# Editing a nanobody against the CHRD domain of Xenopus laevis chordin

Target, the chordin CHRD domain: CDTLQSVLSGGDALNPTKTGAVGSASITLHENGTLEYQIQIAGTMSTVTAVTLETKPRRKTKRNILHDMSKDYHDGRVWGYWIDANARDLHMLLQSELFLNVATKDFQEGELRGQITPLLY

Starting nanobody, numbered sequentially along the chain: QVQLQESGGGLVQAGGSLRLSCTTSGFTFDIYALSWFRQAPGEEREFVGAINLKRGTIYYADSVKGRFTISRDNAKNTFYLQMNSLKTEDTAVYYCAAIVIRSGSPRFDEYWGQGTQVTVSS

Structure prediction before any mutation:
Amino acid sequence: CDTLQSVLSGGDALNPTKTGAVGSASITLHENGTLEYQIQIAGTMSTVTAVTLETKPRRKTKRNILHDMSKDYHDGRVWGYWIDANARDLHMLLQSELFLNVATKDFQEGELRGQITPLLY
Amino acid sequence: QVQLQESGGGLVQAGGSLRLSCTTSGFTFDIYALSWFRQAPGEEREFVGAINLKRGTIYYADSVKGRFTISRDNAKNTFYLQMNSLKTEDTAVYYCAAIVIRSGSPRFDEYWGQGTQVTVSS
């Protein structure tokens, strides 16, 4: 298994926010291609409404959501699996082109965001 | 000395067909997936299709479904892209890529070929 990580902050949001909230994530890439994600979110300014895996917007500001993790959210924690990632998605992950986004009631496009990068030891 | 080498590119008239090959060599690792990408001048690299060898599935981008077919010849270590009903919009450099599972860390890694030019004239 490979481990990747993400540090989520307001400064990294597509529309940067001045939140004091933080997030951290551990992502395990299993040998069958399944992504297992564990995310902790603390101090958001309003209720979390969505937690998503997204690509970087390219030539437009519109978000591109690859996987919605919101059903796995409970009390500041997200734990789940993405079984259906295809080869294109894995290429993007390996190239550090995927991001986690946390939307809240007051920041519907995202309060926190973080790039997913390999955990270097 | 892992290598991916594309061949079969060239000039073809719209409506025609072309078959690209990607020969894999020097792999001492399990190959998880083999993919085709393309890049037109002034554009970003675009996914075309892939075969996931671990899951046994083939996946295509919407822009090529029904016109392009991916196949493999294990005896020749060769991965193919059959392109039919070609359009001028298919003009690009086509790249072969592999996602591999290694014995060390990191387990997953990727390798890319140098690309082969496909030009579709009207």

Every structure and every effect on binding described here is computed rather than measured.

## Trial 1: A50->Y

Binder A50, in CDR2, just grazes A87 on a target helix. With tyrosine here, the nanobody is predicted to bind far worse than the parent sequence, at this point the starting design. The model finds no reliable pose, probably because this docking arrangement leaves too little room for a ring.

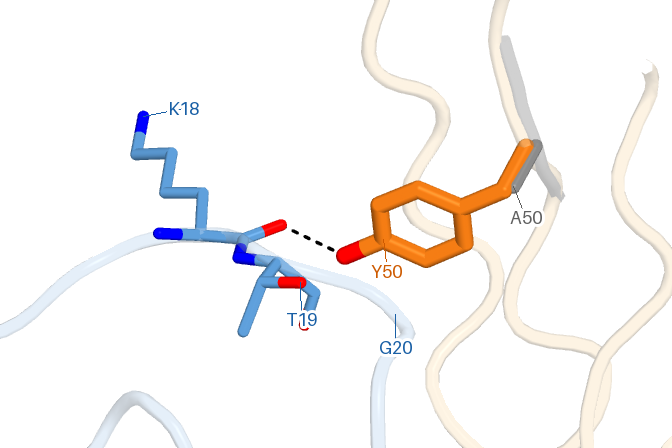
A50->Y with the old binder overlaid on the new pose, showing the old side chain in gray, the new one in orange and target K18, T19 and G20 in blue. In every panel, a dashed line is a polar contact in that particular model; only those that persist from model to model count as bonds in the text.

## Trial 2: Y32->N

In CDR1, Y32 hydrogen-bonds to the backbone of target N32 and lies against target N32, G33 and L90. Changing it to asparagine is predicted to be very harmful. No convincing complex forms, which suggests that a short amide cannot supply both the reach and the packing surface of tyrosine.

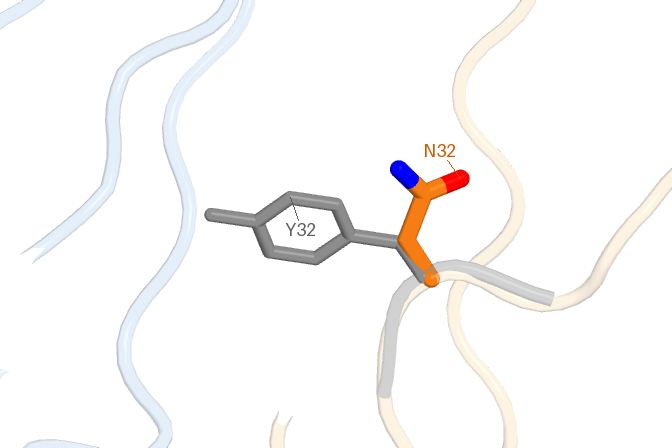
Y32->N with the old binder overlaid on the new pose and no target residue near enough to draw.

## Trial 3: R55->Y

R55 of CDR2 hydrogen-bonds to the target backbone at N32 and I83. The tyrosine variant is far less likely to bind, by the model. Its placement becomes uncertain, plausibly because one hydroxyl on a rigid ring cannot bridge two backbone sites as a flexible arginine can.

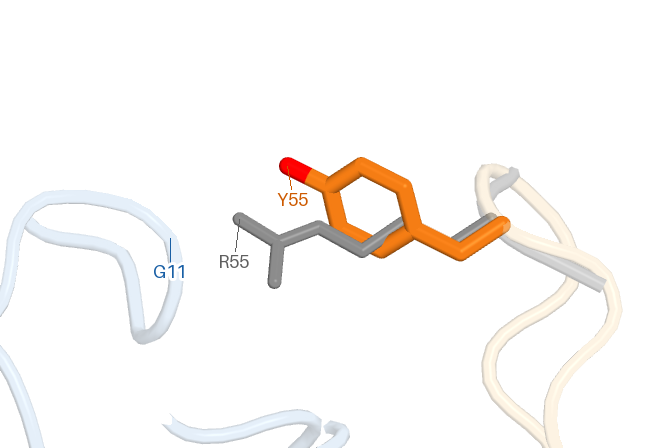
R55->Y near target G11, with the old binder superposed on the new pose.

## Trial 4: G56->D

G56, also in CDR2, has no persistent contact with the target. With aspartate, the design is predicted to bind worse, though with some doubt, and the edit is dropped. D56 makes no lasting contact either, while binder Y59 gains packing against target A87 and hydrogen bonds to the backbone of A87 and R88. Those gains do not explain the result.

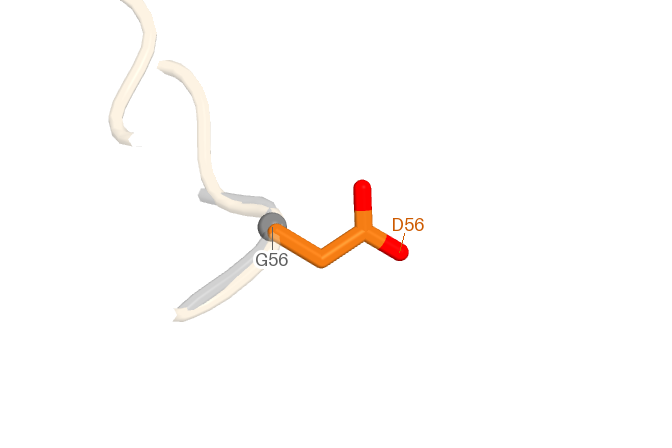
G56->D, with no target residue near enough to draw.

## Trial 5: F108->H

F108 in CDR3 rests against target L29, H30 and E31, and its backbone hydrogen-bonds to target D2. With histidine, the modelled interface deteriorates sharply. No dependable pose remains, so the smaller, more polar ring seems a poor match for this partly hydrophobic patch.

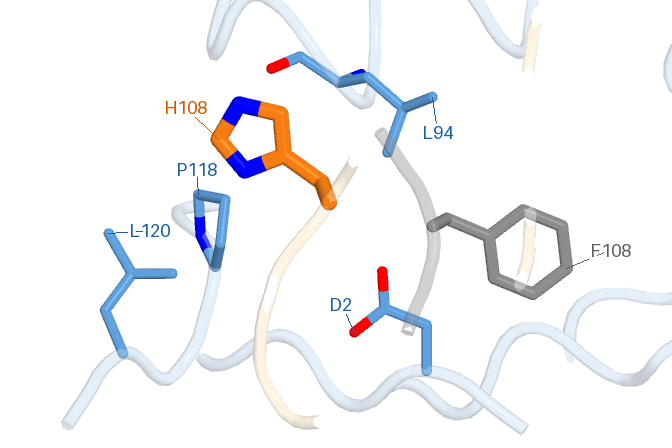
F108->H with target D2, L94, P118 and L120, the old binder overlaid on the new pose.

## Trial 6: A33->N

A33 of CDR1 makes only glancing contact with target A87. The asparagine variant is predicted to bind much more weakly. The model cannot place it with confidence; a likely reason is that a larger, polar group crowds the approach to the target helix.

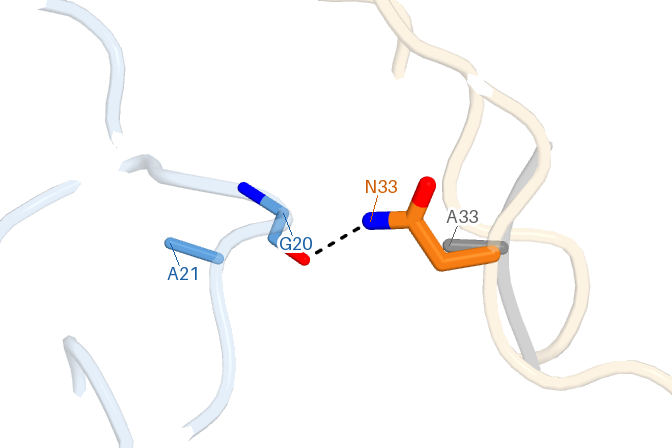
A33->N near target G20 and A21, with the old binder superposed on the new pose.

## Trial 7: T57->S

T57 sits in CDR2 without a regular partner on the target. Serine is predicted to be harmless but no help, and the parent sequence stays. S57 also finds no partner, so the lost methyl probably matters little. Elsewhere, binder Y32 and R55 lose their hydrogen bonds to target N32, perhaps offset by gains that include a salt bridge from binder E43 to target R59.

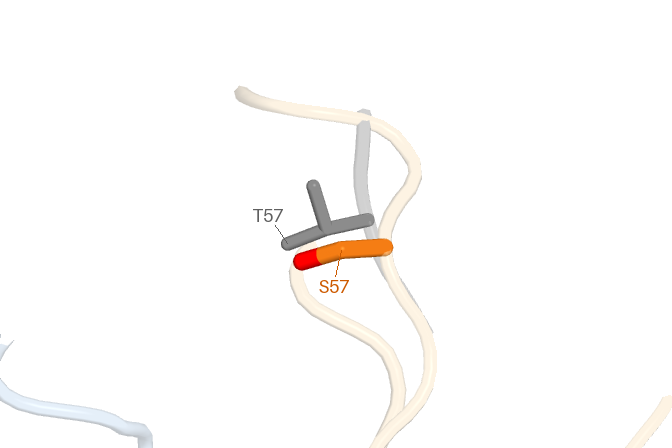
T57->S, with no target residue within drawing range.

## Trial 8: A50->L

Leucine replaces the CDR2 alanine that brushes target A87. The design is predicted to bind about as well as the parent sequence and is not kept. However, it docks differently, with L50 against target G20. Neither leucine nor tyrosine preserves the original pose, which suggests that this pose needs a small residue here.

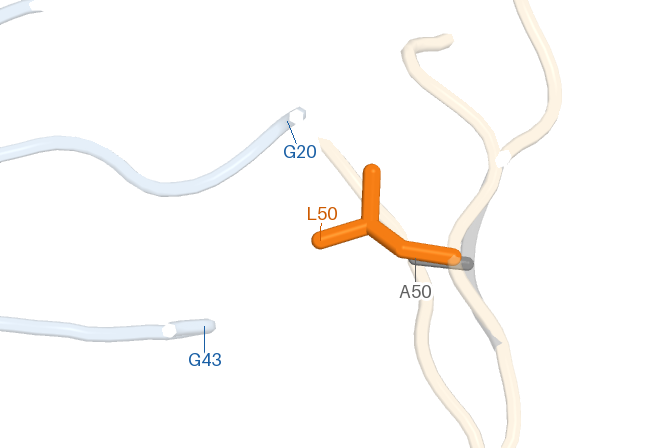
A50->L with target G20 and G43, the old binder overlaid on the new pose.

## Trial 9: P106->G

P106 in CDR3 lightly contacts target D2. The glycine variant is predicted to bind better and becomes the parent sequence. G106 only skims target C1, D2 and E31, but binder I101 now meets target E31 and binder F108 reaches target L94. Binder R107 gives up its backbone hydrogen bond to D2 and its salt bridge with E31. Removing proline's constraint may let the loop settle into packing that outweighs these losses.

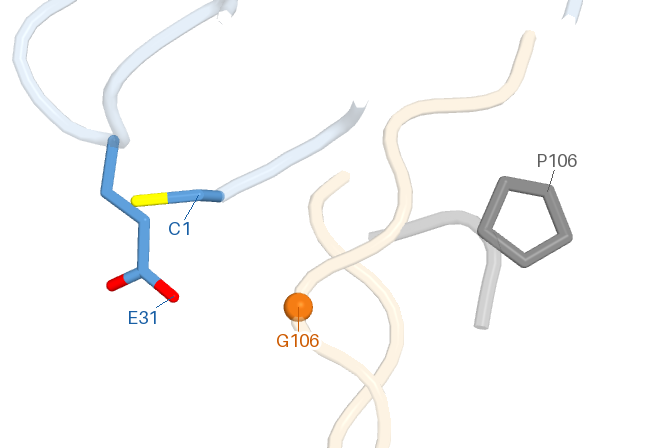
P106->G beside target C1 and E31.

## Trial 10: F108->I

Binder F108 now contacts target L94 as well as L29, H30 and E31, and retains its backbone bond to D2. Isoleucine is predicted to be very harmful. The model no longer settles on a pose, suggesting that hydrophobicity is not enough without the flat shape of the ring.

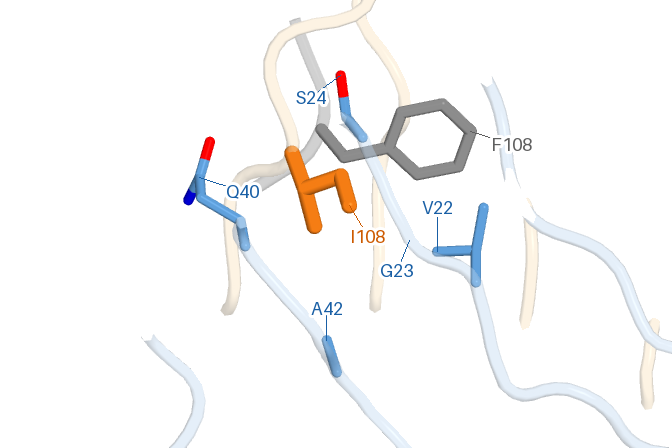
F108->I with target V22, G23, S24, Q40 and A42, the old binder superposed on the new pose.

## Trial 11: G56->D

Binder G56, still without a steady target contact, is changed to aspartate in the background carrying G106. The modelled interface improves, and the edit joins the parent sequence. D56 remains unengaged, and the only new contact is packing between framework E44 and target R58, which hardly explains the gain. Since this edit was probably harmful alongside P106, its effect appears to depend on the rest of the binder.

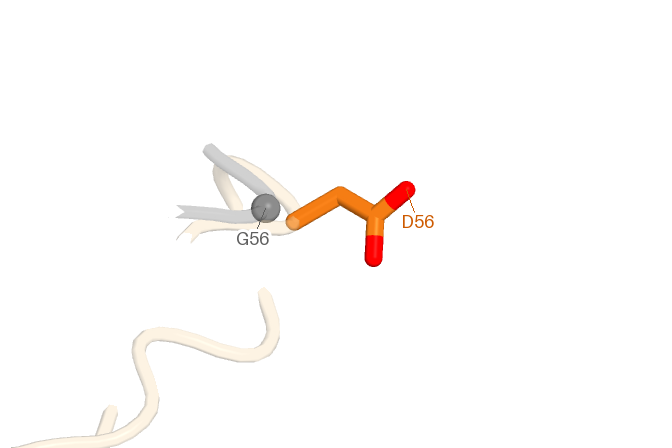
G56->D, with no target residue close enough to show.

## Trial 12: K54->N

K54 of CDR2 lies at the edge of contact with target E31 and N32. Asparagine leaves predicted binding about the same and is not carried forward. N54 is just as peripheral, which may be why the charge is dispensable. Binder I99 and R107 gain packing against target A87 and L120, while binder E44 and E110 lose theirs against target R58 and H91.

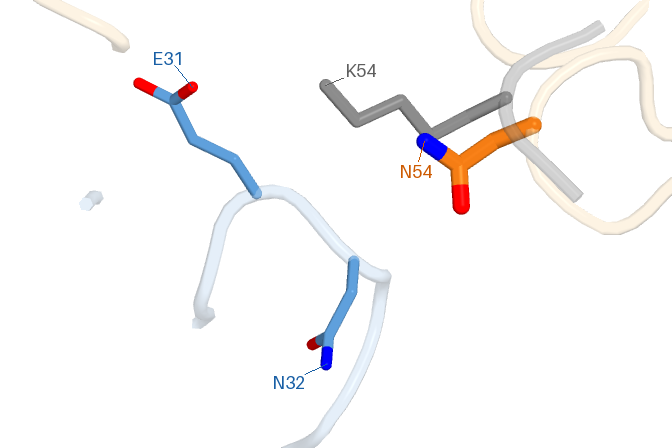
K54->N beside target E31 and N32.

## Trial 13: F108->I

With D56 and G106 both present, isoleucine replaces the CDR3 ring that covers target L29, H30, E31 and L94. The design is predicted to bind far more weakly. Again there is no trustworthy pose, so D56 apparently cannot compensate for losing the ring.

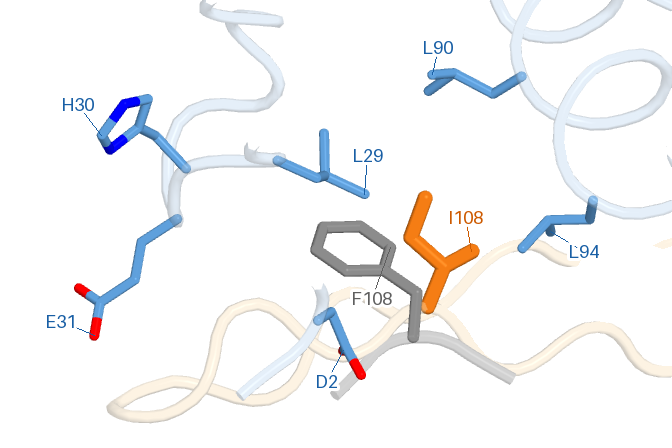
F108->I among target D2, L29, H30, E31, L90 and L94.

## Trial 14: I101->R

I101 in CDR3 leans against target E31. With arginine, the design is about as likely to bind, by the model, and the parent sequence stands. R101 keeps the packing and adds a salt bridge to E31, and binder R107 forms another with target D2. But binder E44 loses its salt bridge to target R58, among other shifts, so gains and losses may cancel.

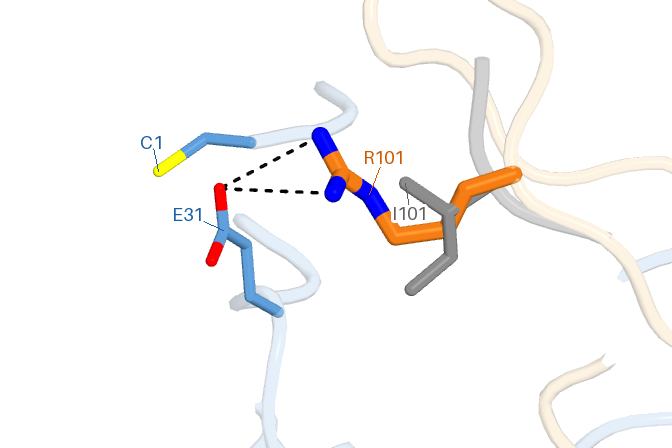
I101->R beside target C1 and E31.

## Trial 15: F108->R

Arginine takes the place of binder F108, whose ring lies across target L29, H30, E31 and L94. The variant is predicted to bind far worse. It has no well-defined pose: although acidic target residues are close, a charged side chain probably sits badly against the two leucines.

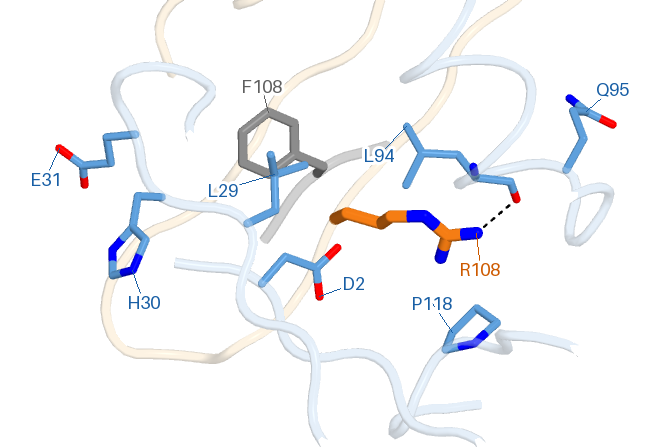
F108->R among target D2, L29, H30, E31, L94, Q95 and P118.

## Trial 16: I101->F

Phenylalanine replaces the CDR3 isoleucine that rests on target E31. The design is predicted to bind more tightly and becomes the parent sequence. F101 still lies against E31, and binder G106 gains a backbone-to-backbone hydrogen bond with target D2. The broader ring may cover the glutamate better than isoleucine or arginine does, or help position the loop for that bond.

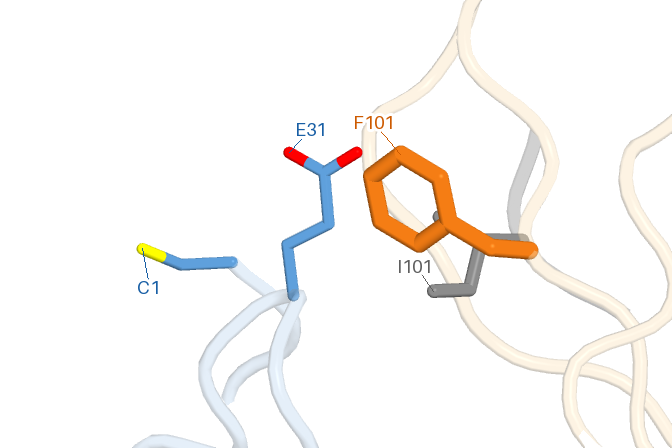
I101->F beside target C1 and E31.

## Trial 17: I99->Q

I99 of CDR3 sits against the helical target residues A87, L90, H91 and L94. With glutamine, the modelled interface deteriorates, and isoleucine is retained. Q99 contacts only A87, through packing and a hydrogen bond to its backbone. Binder S35 loses target H91 and binder E44 its salt bridge to target R58, although binder R55 gains hydrogen bonds to target G33, T34 and A85. The new polar contacts apparently cannot repay the lost hydrophobic packing.

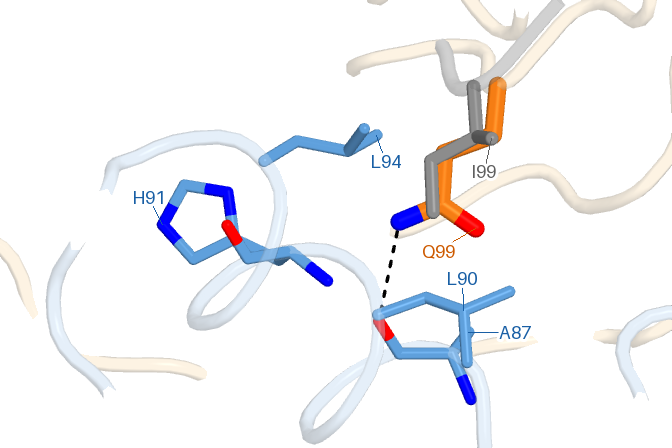
I99->Q with target A87, L90, H91 and L94.

## The design with G56->D, I101->F and P106->G

Best sequence overall: QVQLQESGGGLVQAGGSLRLSCTTSGFTFDIYALSWFRQAPGEEREFVGAINLKRDTIYYADSVKGRFTISRDNAKNTFYLQMNSLKTEDTAVYYCAAIVFRSGSGRFDEYWGQGTQVTVSS

This design is predicted to bind far better than the starting nanobody, with moderate confidence in its modelled interface.

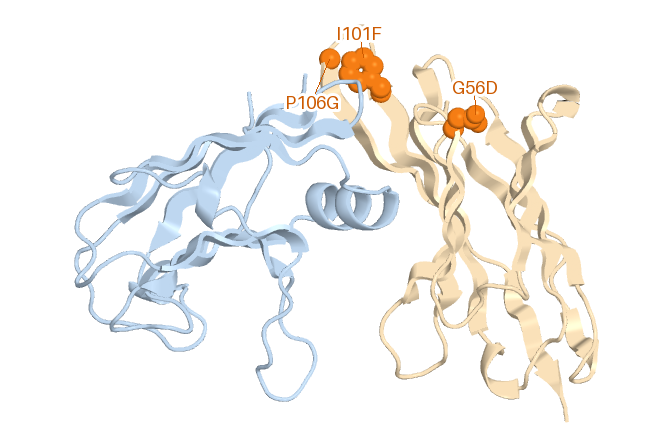
The final complex, with the target in pale blue, the binder in pale orange and the side chains that differ from the start as orange spheres.

## What this target wants from a binder

The predictions favor hydrophobic and aromatic cover for the target's helical face at A87, L90, H91 and L94 and the neighboring stretch from L29 to G33. Binder Y32, I99 and F108 provide it. Polar amides at 32 and 99 are disfavored, and histidine, isoleucine and arginine are all strongly disfavored at 108.

Around this core, the model favors arginine at binder position 55, where it hydrogen-bonds to the target backbone. Binder S35, F37 and E110 engage target H91, binder F47 and Y59 cover target N86 to R88, and binder E44 pairs with target R58, though no edit tests these positions. Binder positions 33 and 50 are best kept small, since the larger residues tried there lose or change the pose.

The predicted gains come at the margins: glycine at 106, phenylalanine at 101 and, once G106 is present, aspartate at 56. Extra salt bridges or hydrogen bonds alone are a poor guide, and the predictions favor adjusting the loops while leaving the core packing intact.